A tryptophan on a helix of the SUKH-4 immunity protein, from a Rhodococcus toxin-antitoxin system, is the landmark of the site considered here. Aromatic and aliphatic side chains accompany it along the helix, and nearby strands and loops supply both nonpolar patches and acidic groups.

The target sequence is: MGFSLIFVRVHGDEQRDADRDAVAAFLETRGLRAAGSAGRGSLLVDADGQALSFDGHWTDLHLDPLDQEEPLSGGIDHASLSDEETTFIYELCVAAGFLIANLQGNPTYLVPGANHAPEDVPDQEDIDWVNSAAELRQALAGNFDDFRAWRDRVVAQYADGRADRE

The starting design, a helical minibinder of 70 residues, is: MTEYERMFLRIFIKFLQVNGWYNIVLSKFSTDEEKDRVVERFILKMSREGKLNLSFRGLFFEFMKFVASL

Backbone model:
Amino acid sequence: MGFSLIFVRVHGDEQRDADRDAVAAFLETRGLRAAGSAGRGSLLVDADGQALSFDGHWTDLHLDPLDQEEPLSGGIDHASLSDEETTFIYELCVAAGFLIANLQGNPTYLVPGANHAPEDVPDQEDIDWVNSAAELRQALAGNFDDFRAWRDRVVAQYADGRADRE
Amino acid sequence: MTEYERMFLRIFIKFLQVNGWYNIVLSKFSTDEEKDRVVERFILKMSREGKLNLSFRGLFFEFMKFVASL
Repeated sequence: MGFSLIFVRVHGDEQRDADRDAVAAFLETRGLRAAGSAGRGSLLVDADGQALSFDGHWTDLHLDPLDQEEPLSGGIDHASLSDEETTFIYELCVAAGFLIANLQGNPTYLVPGANHAPEDVPDQEDIDWVNSAAELRQALAGNFDDFRAWRDRVVAQYADGRADRE
Repeated sequence: MTEYERMFLRIFIKFLQVNGWYNIVLSKFSTDEEKDRVVERFILKMSREGKLNLSFRGLFFEFMKFVASL
């Protein structure tokens, strides 16, 4: 299990496309590209095809191919939340116009740089509005241990179907 | 399916995959296409019931009940 985030742009009850020109410029400036198949995520890699590394740790940060028909999304499955990693995520999401779906919850959504109106975010009761990489890192440092404990209880309950027979 | 429902479908599938639930909870279905269709049916059900605004943990609880009923 990893600390997982999904990046999407939304407007009310619809997904909107990312700013593809801004995403392309962001990647080009950093010598990066999305490598792999559309749909299940394309790992961000450098010119040599190597995954990004932040503070000496490999990342599985991914972004949909810029030539797909569907609105772009991205994410990271095993975030380390290092200073370099959170800075990269913050800058990417600001450039692309993404908000962040935090799959651990609490908060469920994070909106960087006020790039969405409050009425456009799907769950308005559980949103954190962040205006720097440091604020993003702090917001994500919340109840991860609680999420892990919840997940462990669910795994145990599912593996033991006997809990449902009572 | 509306675009909103499609967005939630993609997010919830990712939630299931990254937490290791996708293959475990849907183990009785043999292909990813079959598994994705089951999740699609679930998302449509949650949309009709006005439950797409649940947290991802809340949706997962409903999903476990949904699959158990199949």

That tryptophan is the target's Trp150. Every mutation is made in the binder, and each mutant is judged against the running best, initially the starting design. All structures and outcomes come from comparing computed models of the interface, not from measurement.

The binding outlook for Met7Ser with Arg10His is predicted to be negative. In the binder's first helix, Met7 rests against target Val10 and Gln15, and Arg10 hydrogen-bonds to that glutamine. Both replacements are shorter and may fall out of reach, although the mutant cannot be placed reliably.

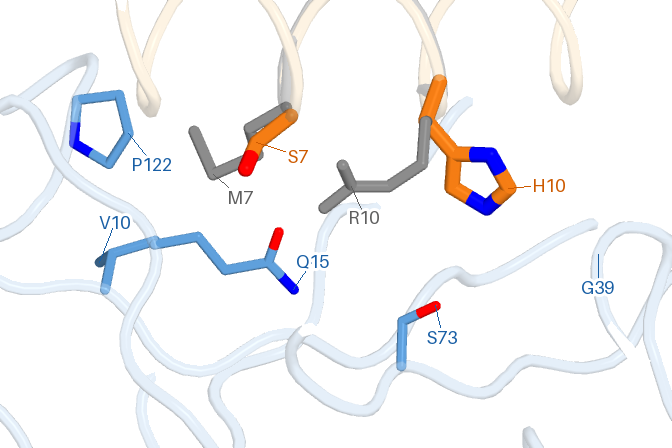
Met7Ser and Arg10His are overlaid on the earlier pose near target Val10 and Gln15, with old side chains gray, new ones orange and target residues blue. Dashes in these pictures mark polar contacts in a single prediction; the text follows the consensus of the predictions, so the two can differ.

One would expect the Lys14Arg, Phe56Leu and Arg57Pro mutant to bind more weakly than the running best. In helix 4, Arg57 pairs with target Asp146, hydrogen-bonds to the Gln104 backbone and lies against Phe147 and Trp150. Proline lacks that reach and tends to disrupt helices, but with three mutations and an uncertain pose, it is only a suspect.

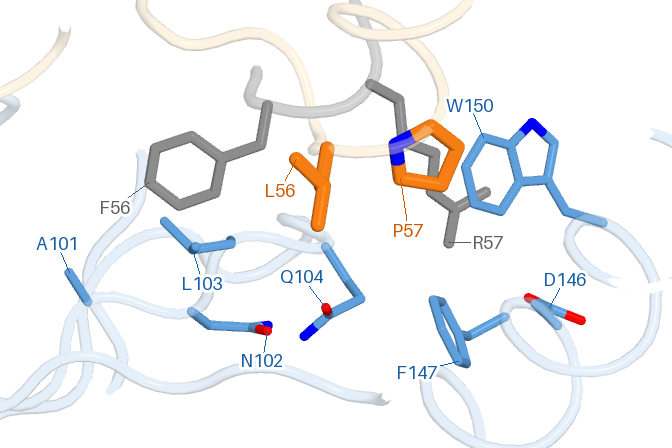
Phe56Leu and Arg57Pro are shown with target Leu103, Asp146, Phe147 and Trp150.

The Tyr22Phe and Arg57Leu mutant is predicted to be affinity-lowering. Binder Tyr22 has no steady partner, which directs attention to position 57. The new contacts are unresolved, but branched leucine may fit the target's aromatic rings less well than a long, flexible chain.

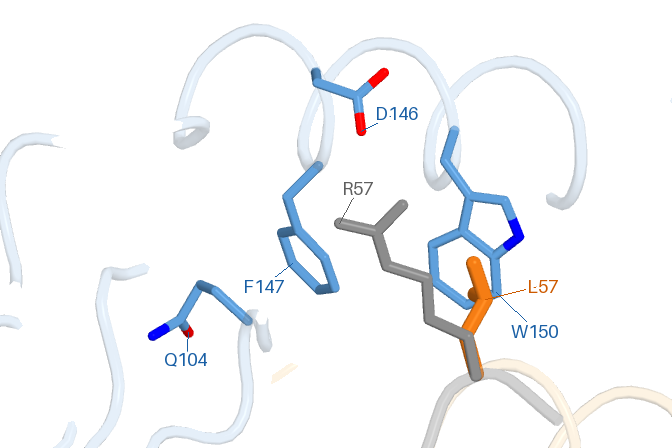
Arg57Leu is overlaid on the earlier pose beside target Asp146, Phe147 and Trp150.

With Asn19Asp, Phe56Glu and Met64Lys, the modelled grip on the target loosens. Binder Phe56 covers target Ala101, Leu103 and Thr108, while Met64 meets target Tyr158. No dependable pose emerges, but all three mutations introduce charge, and burying glutamate on a largely nonpolar patch would probably be costly.

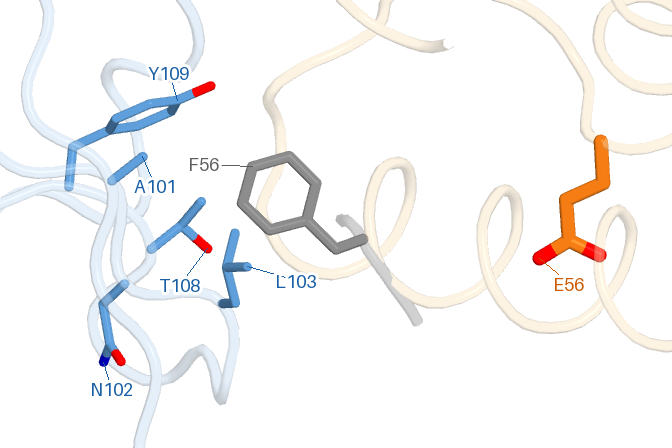
Phe56Glu is superimposed on the earlier pose near target Ala101, Leu103 and Thr108.

For Ile24Leu, Val25Leu and Phe56Trp, the computed binding outlook is negative. Ile24 and Val25, in helix 2, both lean on target Tyr158. The replacements are all hydrophobic, so shape or bulk is the likelier problem, though their placement is uncertain.

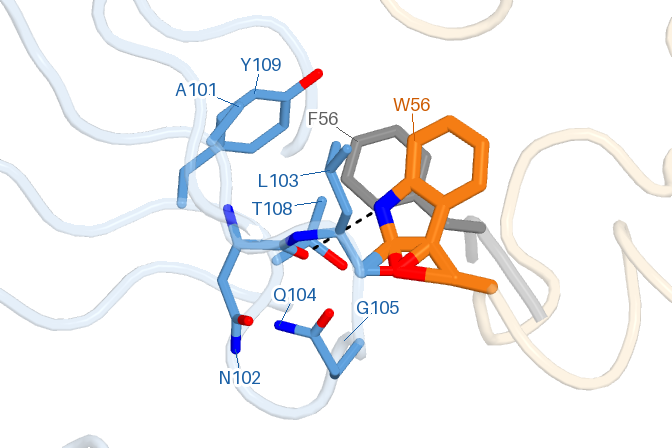
Phe56Trp appears among target Ala101, Leu103, Thr108 and Tyr109.

The Asn53Arg and Arg57Leu mutant would be expected to bind less tightly. Asn53, in a binder loop, only grazes target Asp123, and the arginine's contacts cannot be assigned. Leucine at 57 has now appeared in two losing mutants, which suggests a poor fit without isolating it.

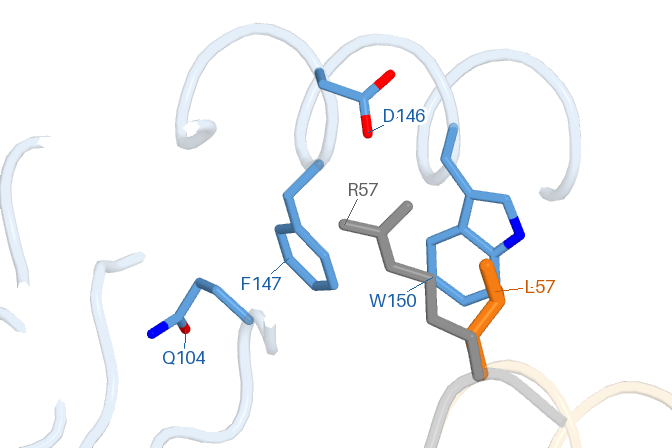
Arg57Leu is laid onto the earlier pose with target Gln104, Asp146 and Trp150.

The combination of Arg10Thr, Lys14Arg and Gly20Tyr is computed to lower affinity. Binder Lys14 lies on target Ile6 and forms a salt bridge with Asp77. Arginine preserves that charge, but threonine may lose Arg10's hydrogen bond, and replacing glycine may strain a binder loop. The model is too uncertain to separate these possibilities.

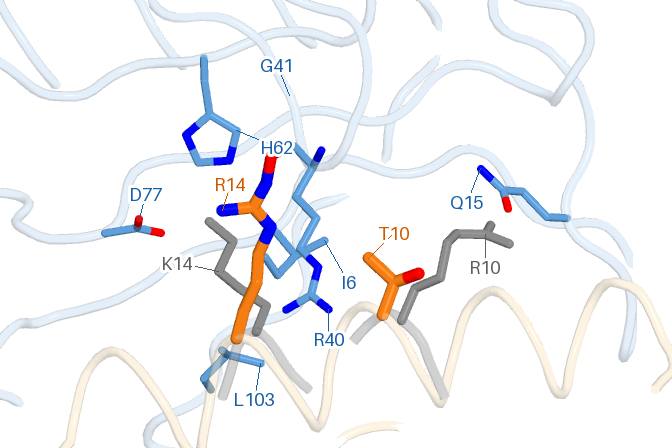
Lys14Arg and Arg10Thr are shown with target Ile6, Gln15 and Asp77.

The predicted grip of the Arg10Lys and Arg57Tyr mutant loosens. Lysine keeps the charge at position 10, whereas tyrosine puts a rigid ring where a flexible chain meets target Phe147 and Trp150. The ring may be hard to accommodate, but there is no trustworthy pose to confirm this.

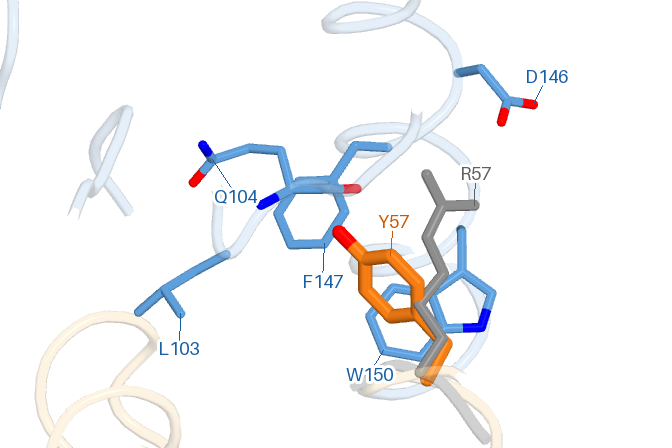
Arg57Tyr is overlaid on the earlier pose near target Phe147 and Trp150.

For Lys14Arg, Phe56Trp and Met64Phe, the predicted outlook is unfavorable. Each mutation enlarges a side chain already touching the target, at Ile6, Leu103 and Tyr158 respectively. Crowding is a reasonable inference, although the new arrangement is undetermined.

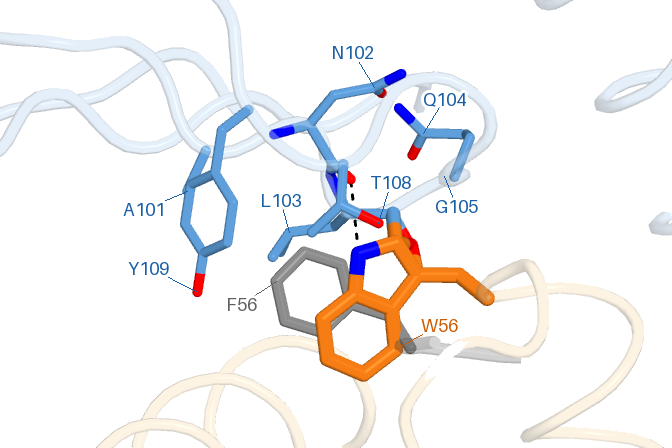
Phe56Trp is drawn with target Ala101, Leu103, Gly105 and Thr108.

One would expect the Glu3Ser and Arg57Lys mutant to bind far more tightly, and it becomes the running best. Ser3 brushes target Gln15, where glutamate had no steady contact. Lys57 stays against target Phe147 and Trp150 but gives up arginine's salt bridge and hydrogen bond, so those appear dispensable. The contacts do not explain so large a gain. Removing a negative charge near the target's acidic Asp13 and Glu14 may help, but neither mutation is tested alone.

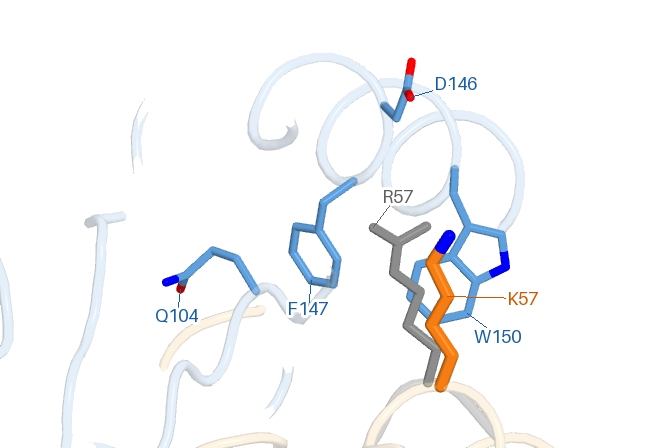
Arg57Lys is shown with target Gln104, Asp146, Phe147 and Trp150.

The Tyr4His and Met7Leu mutant is predicted to be strongly affinity-lowering. His4 gains a backbone hydrogen bond with target Asp13 but loses tyrosine's contact with Glu14. Met7 spans target Val8, Val10 and Gln15, whereas leucine reaches only Val8. Although binder Ser3 picks up target Glu14, Phe56 leaves target Ala101, and thinner packing plausibly outweighs the gains.

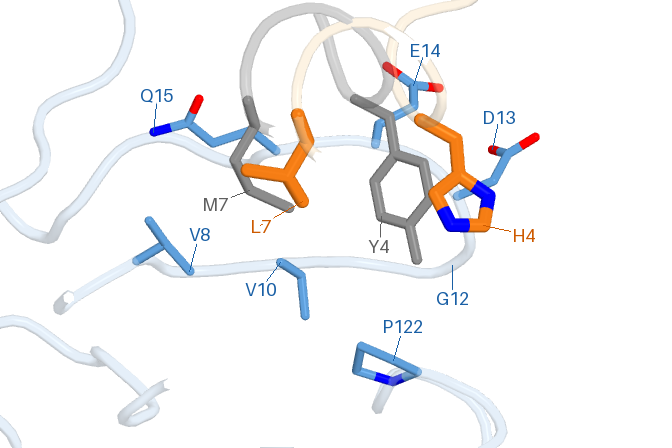
Tyr4His and Met7Leu appear beside target Val8, Val10, Asp13 and Gln15.

With Val18Asn and Phe60Met, the modelled grip loosens greatly. Binder Val18 sits against target Ser4, and Phe60 against target Trp150 and Val154. The mutant has no reliable placement, but added polarity at one position and a lost ring at the other could both erode packing.

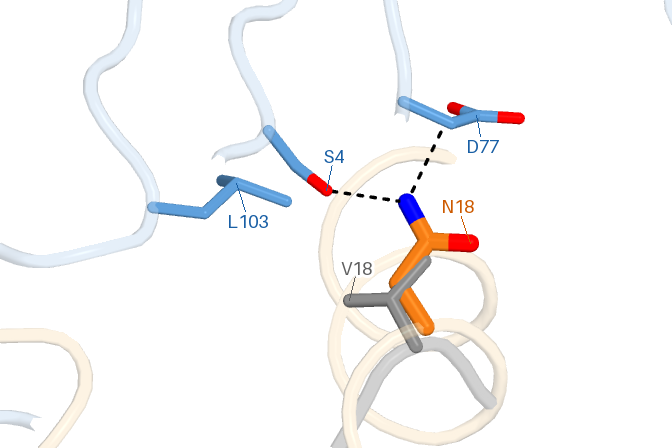
Val18Asn is shown near target Ser4, Asp77 and Leu103.

The computed outlook for Asn19Glu with Phe60Val is strongly negative. Binder Asn19 nestles against target Phe147 and Arg151. Glutamate might seem a natural partner for that arginine, but no credible pose supports the pairing, and valine at 60 is probably too small to cover target Trp150.

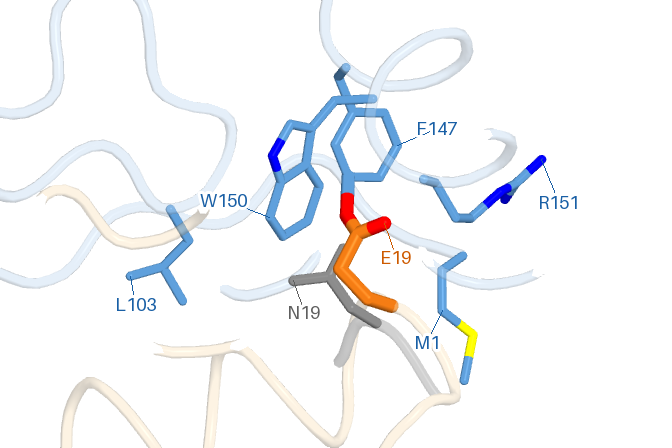
Asn19Glu is drawn with target Leu103, Phe147 and Arg151.

The Met7His and Val25Glu mutant would be expected to bind far more weakly. Both mutations add polarity where the binder had nonpolar contacts, at target Val8 and Val10 for methionine and Tyr158 for valine. That mismatch may be responsible, though the new contacts remain unknown.

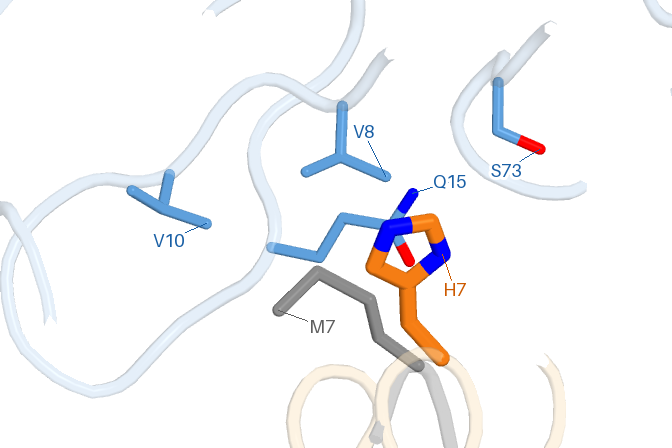
Met7His is superimposed on the earlier pose near target Val8, Val10 and Gln15.

The Phe8Tyr, Lys28Asn and Asn53Met mutant is modelled as affinity-lowering. Binder position 8 trades packing on target Pro122 for a hydrogen bond to Tyr109, while binder Tyr4 takes up the proline. Met53 settles against target Asp123, which asparagine only skimmed, and position 28 still has no steady partner. These contacts do not explain the decline.

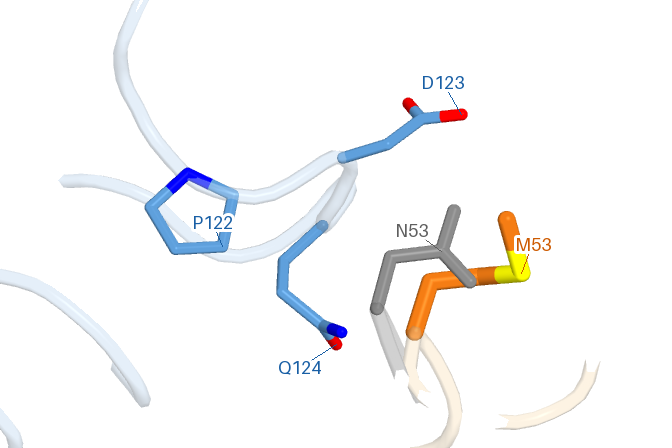
Asn53Met is shown beside target Pro122, Asp123 and Gln124.

With Arg10Tyr, Phe15Ile and Leu54His, the predicted grip loosens sharply. In the running best, Arg10 and Leu54 make little or no contact, whereas Phe15 bridges target Leu103 and Phe147. Losing that ring is the most plausible cause, though the mutant's pose is unsettled.

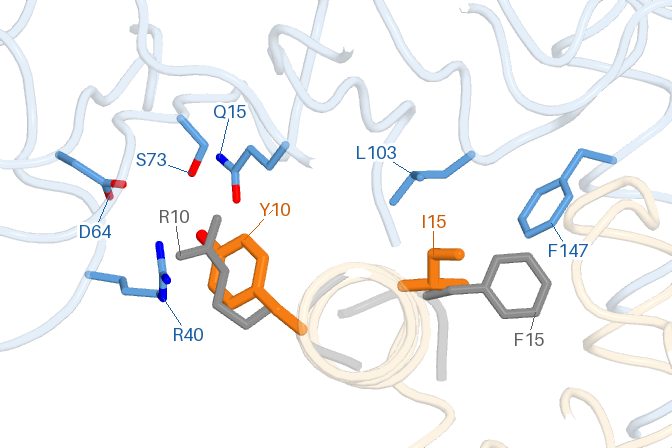
Phe15Ile and Arg10Tyr appear with target Gln15, Asp64, Leu103 and Phe147.

For Lys14Ser with Trp21Leu, the predicted outlook is positive, and both mutations pass into the running best. Ser14 forfeits the salt bridge to target Asp77, and Leu21 only brushes the target helix where tryptophan pressed on Trp150, Arg151, Val154 and Val155. Elsewhere, binder Tyr4, Ile11 and Val18 gain packing on target Val10, Val8 and Leu103 respectively. Trimming long or bulky side chains may let the first helix seat more closely.

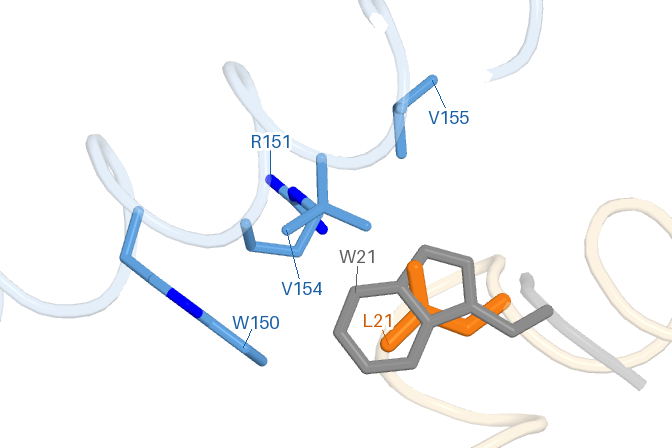
Trp21Leu is shown with target Trp150, Arg151, Val154 and Val155.

One would expect the Phe8Gln, Lys57Met and Met64Gln mutant to bind more tightly, and it becomes the running best. Gln8 turns a marginal contact with target Tyr109 into a hydrogen bond, and Gln64 replaces packing on target Tyr158 with another. Met57 keeps lysine's contacts with target Phe147 and Trp150, perhaps without the cost of burying a charge. Binder Ser3 and Tyr4 also gain hydrogen bonds, to the target's Gln15 backbone and Gln124 respectively, as Tyr4 exchanges target Val10 for Pro122. No single mutation can take the credit.

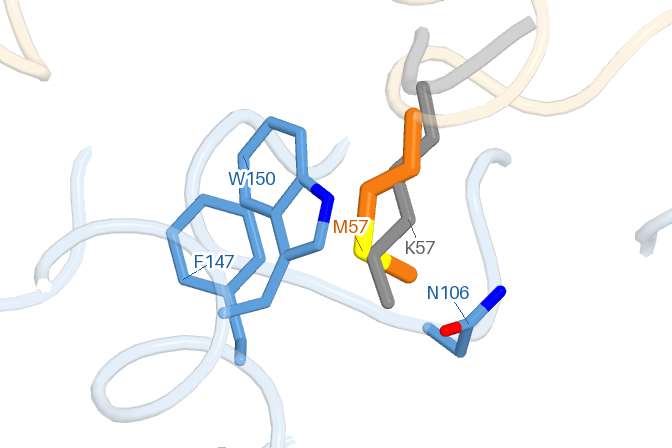
Lys57Met is drawn with target Asn106, Phe147 and Trp150.

The Phe15Leu and Leu54Lys mutant is computed to be strongly affinity-lowering. Phe15 fits against target Leu103, Phe147 and Trp150, whereas leucine leaves both rings and merely skims the region around Leu103. Binder position 54 stays peripheral. The pose shifts, and despite some new packing, Ser3 and Tyr4 lose their recently gained hydrogen bonds. This suggests that Phe15 helps hold the binder in register.

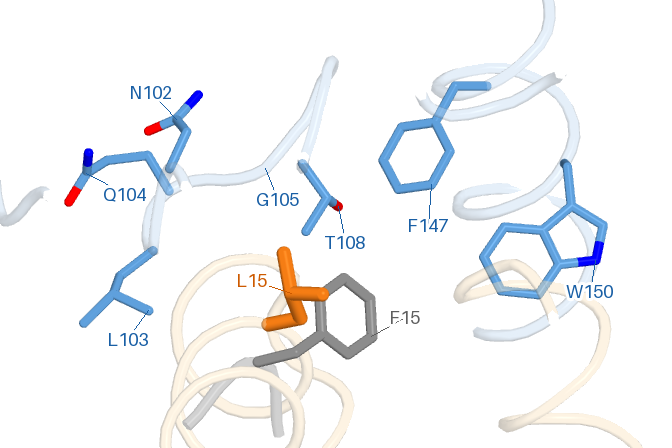
Phe15Leu appears with target Leu103, Thr108, Phe147 and Trp150.

The best design overall carries Glu3Ser, Phe8Gln, Lys14Ser, Trp21Leu, Arg57Met and Met64Gln. Its interface is modelled with confidence, and it is predicted to bind far better than the start.

Its sequence is: MTSYERMQLRIFISFLQVNGLYNIVLSKFSTDEEKDRVVERFILKMSREGKLNLSFMGLFFEFQKFVASL

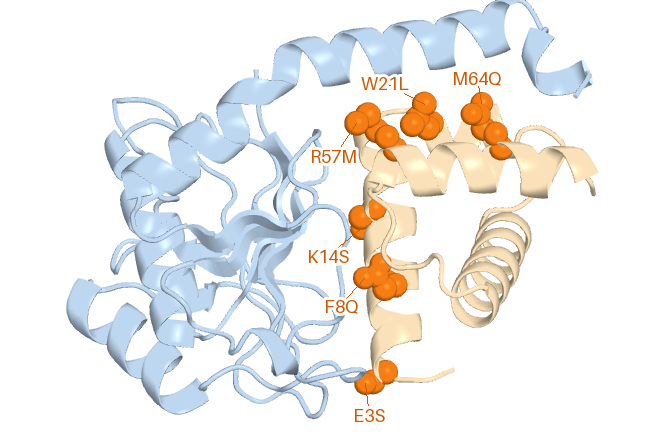
The whole final complex shows the target in pale blue and the binder in pale orange, with side chains that differ from the start as orange spheres.

The predictions favor a binder with a closely fitted hydrophobic center. Phenylalanines at binder positions 15, 56 and 60 cover the surface around target Leu103, Phe147, Trp150 and Val154. Position 57 suits a long, flexible chain such as methionine or lysine, with no need for a salt bridge. Binder Met7 and Ile11 extend the nonpolar contact toward target Ile6, Val8 and Val10, while Ile24 and Val25 meet target Tyr158.

Around this center, the models favor neutral hydrogen-bonding residues: binder Ser3, Tyr4, Gln8, Asn19 and Gln64, facing target Gln15, Gln124, Tyr109, Arg151 and Tyr158 respectively. Smaller residues at binder positions 14 and 21 are favored as a pair. The changes to avoid, each judged only in combination with others, are replacing the central phenylalanines or Met7, adding charge at 19 or 25, and placing proline, leucine or tyrosine at 57.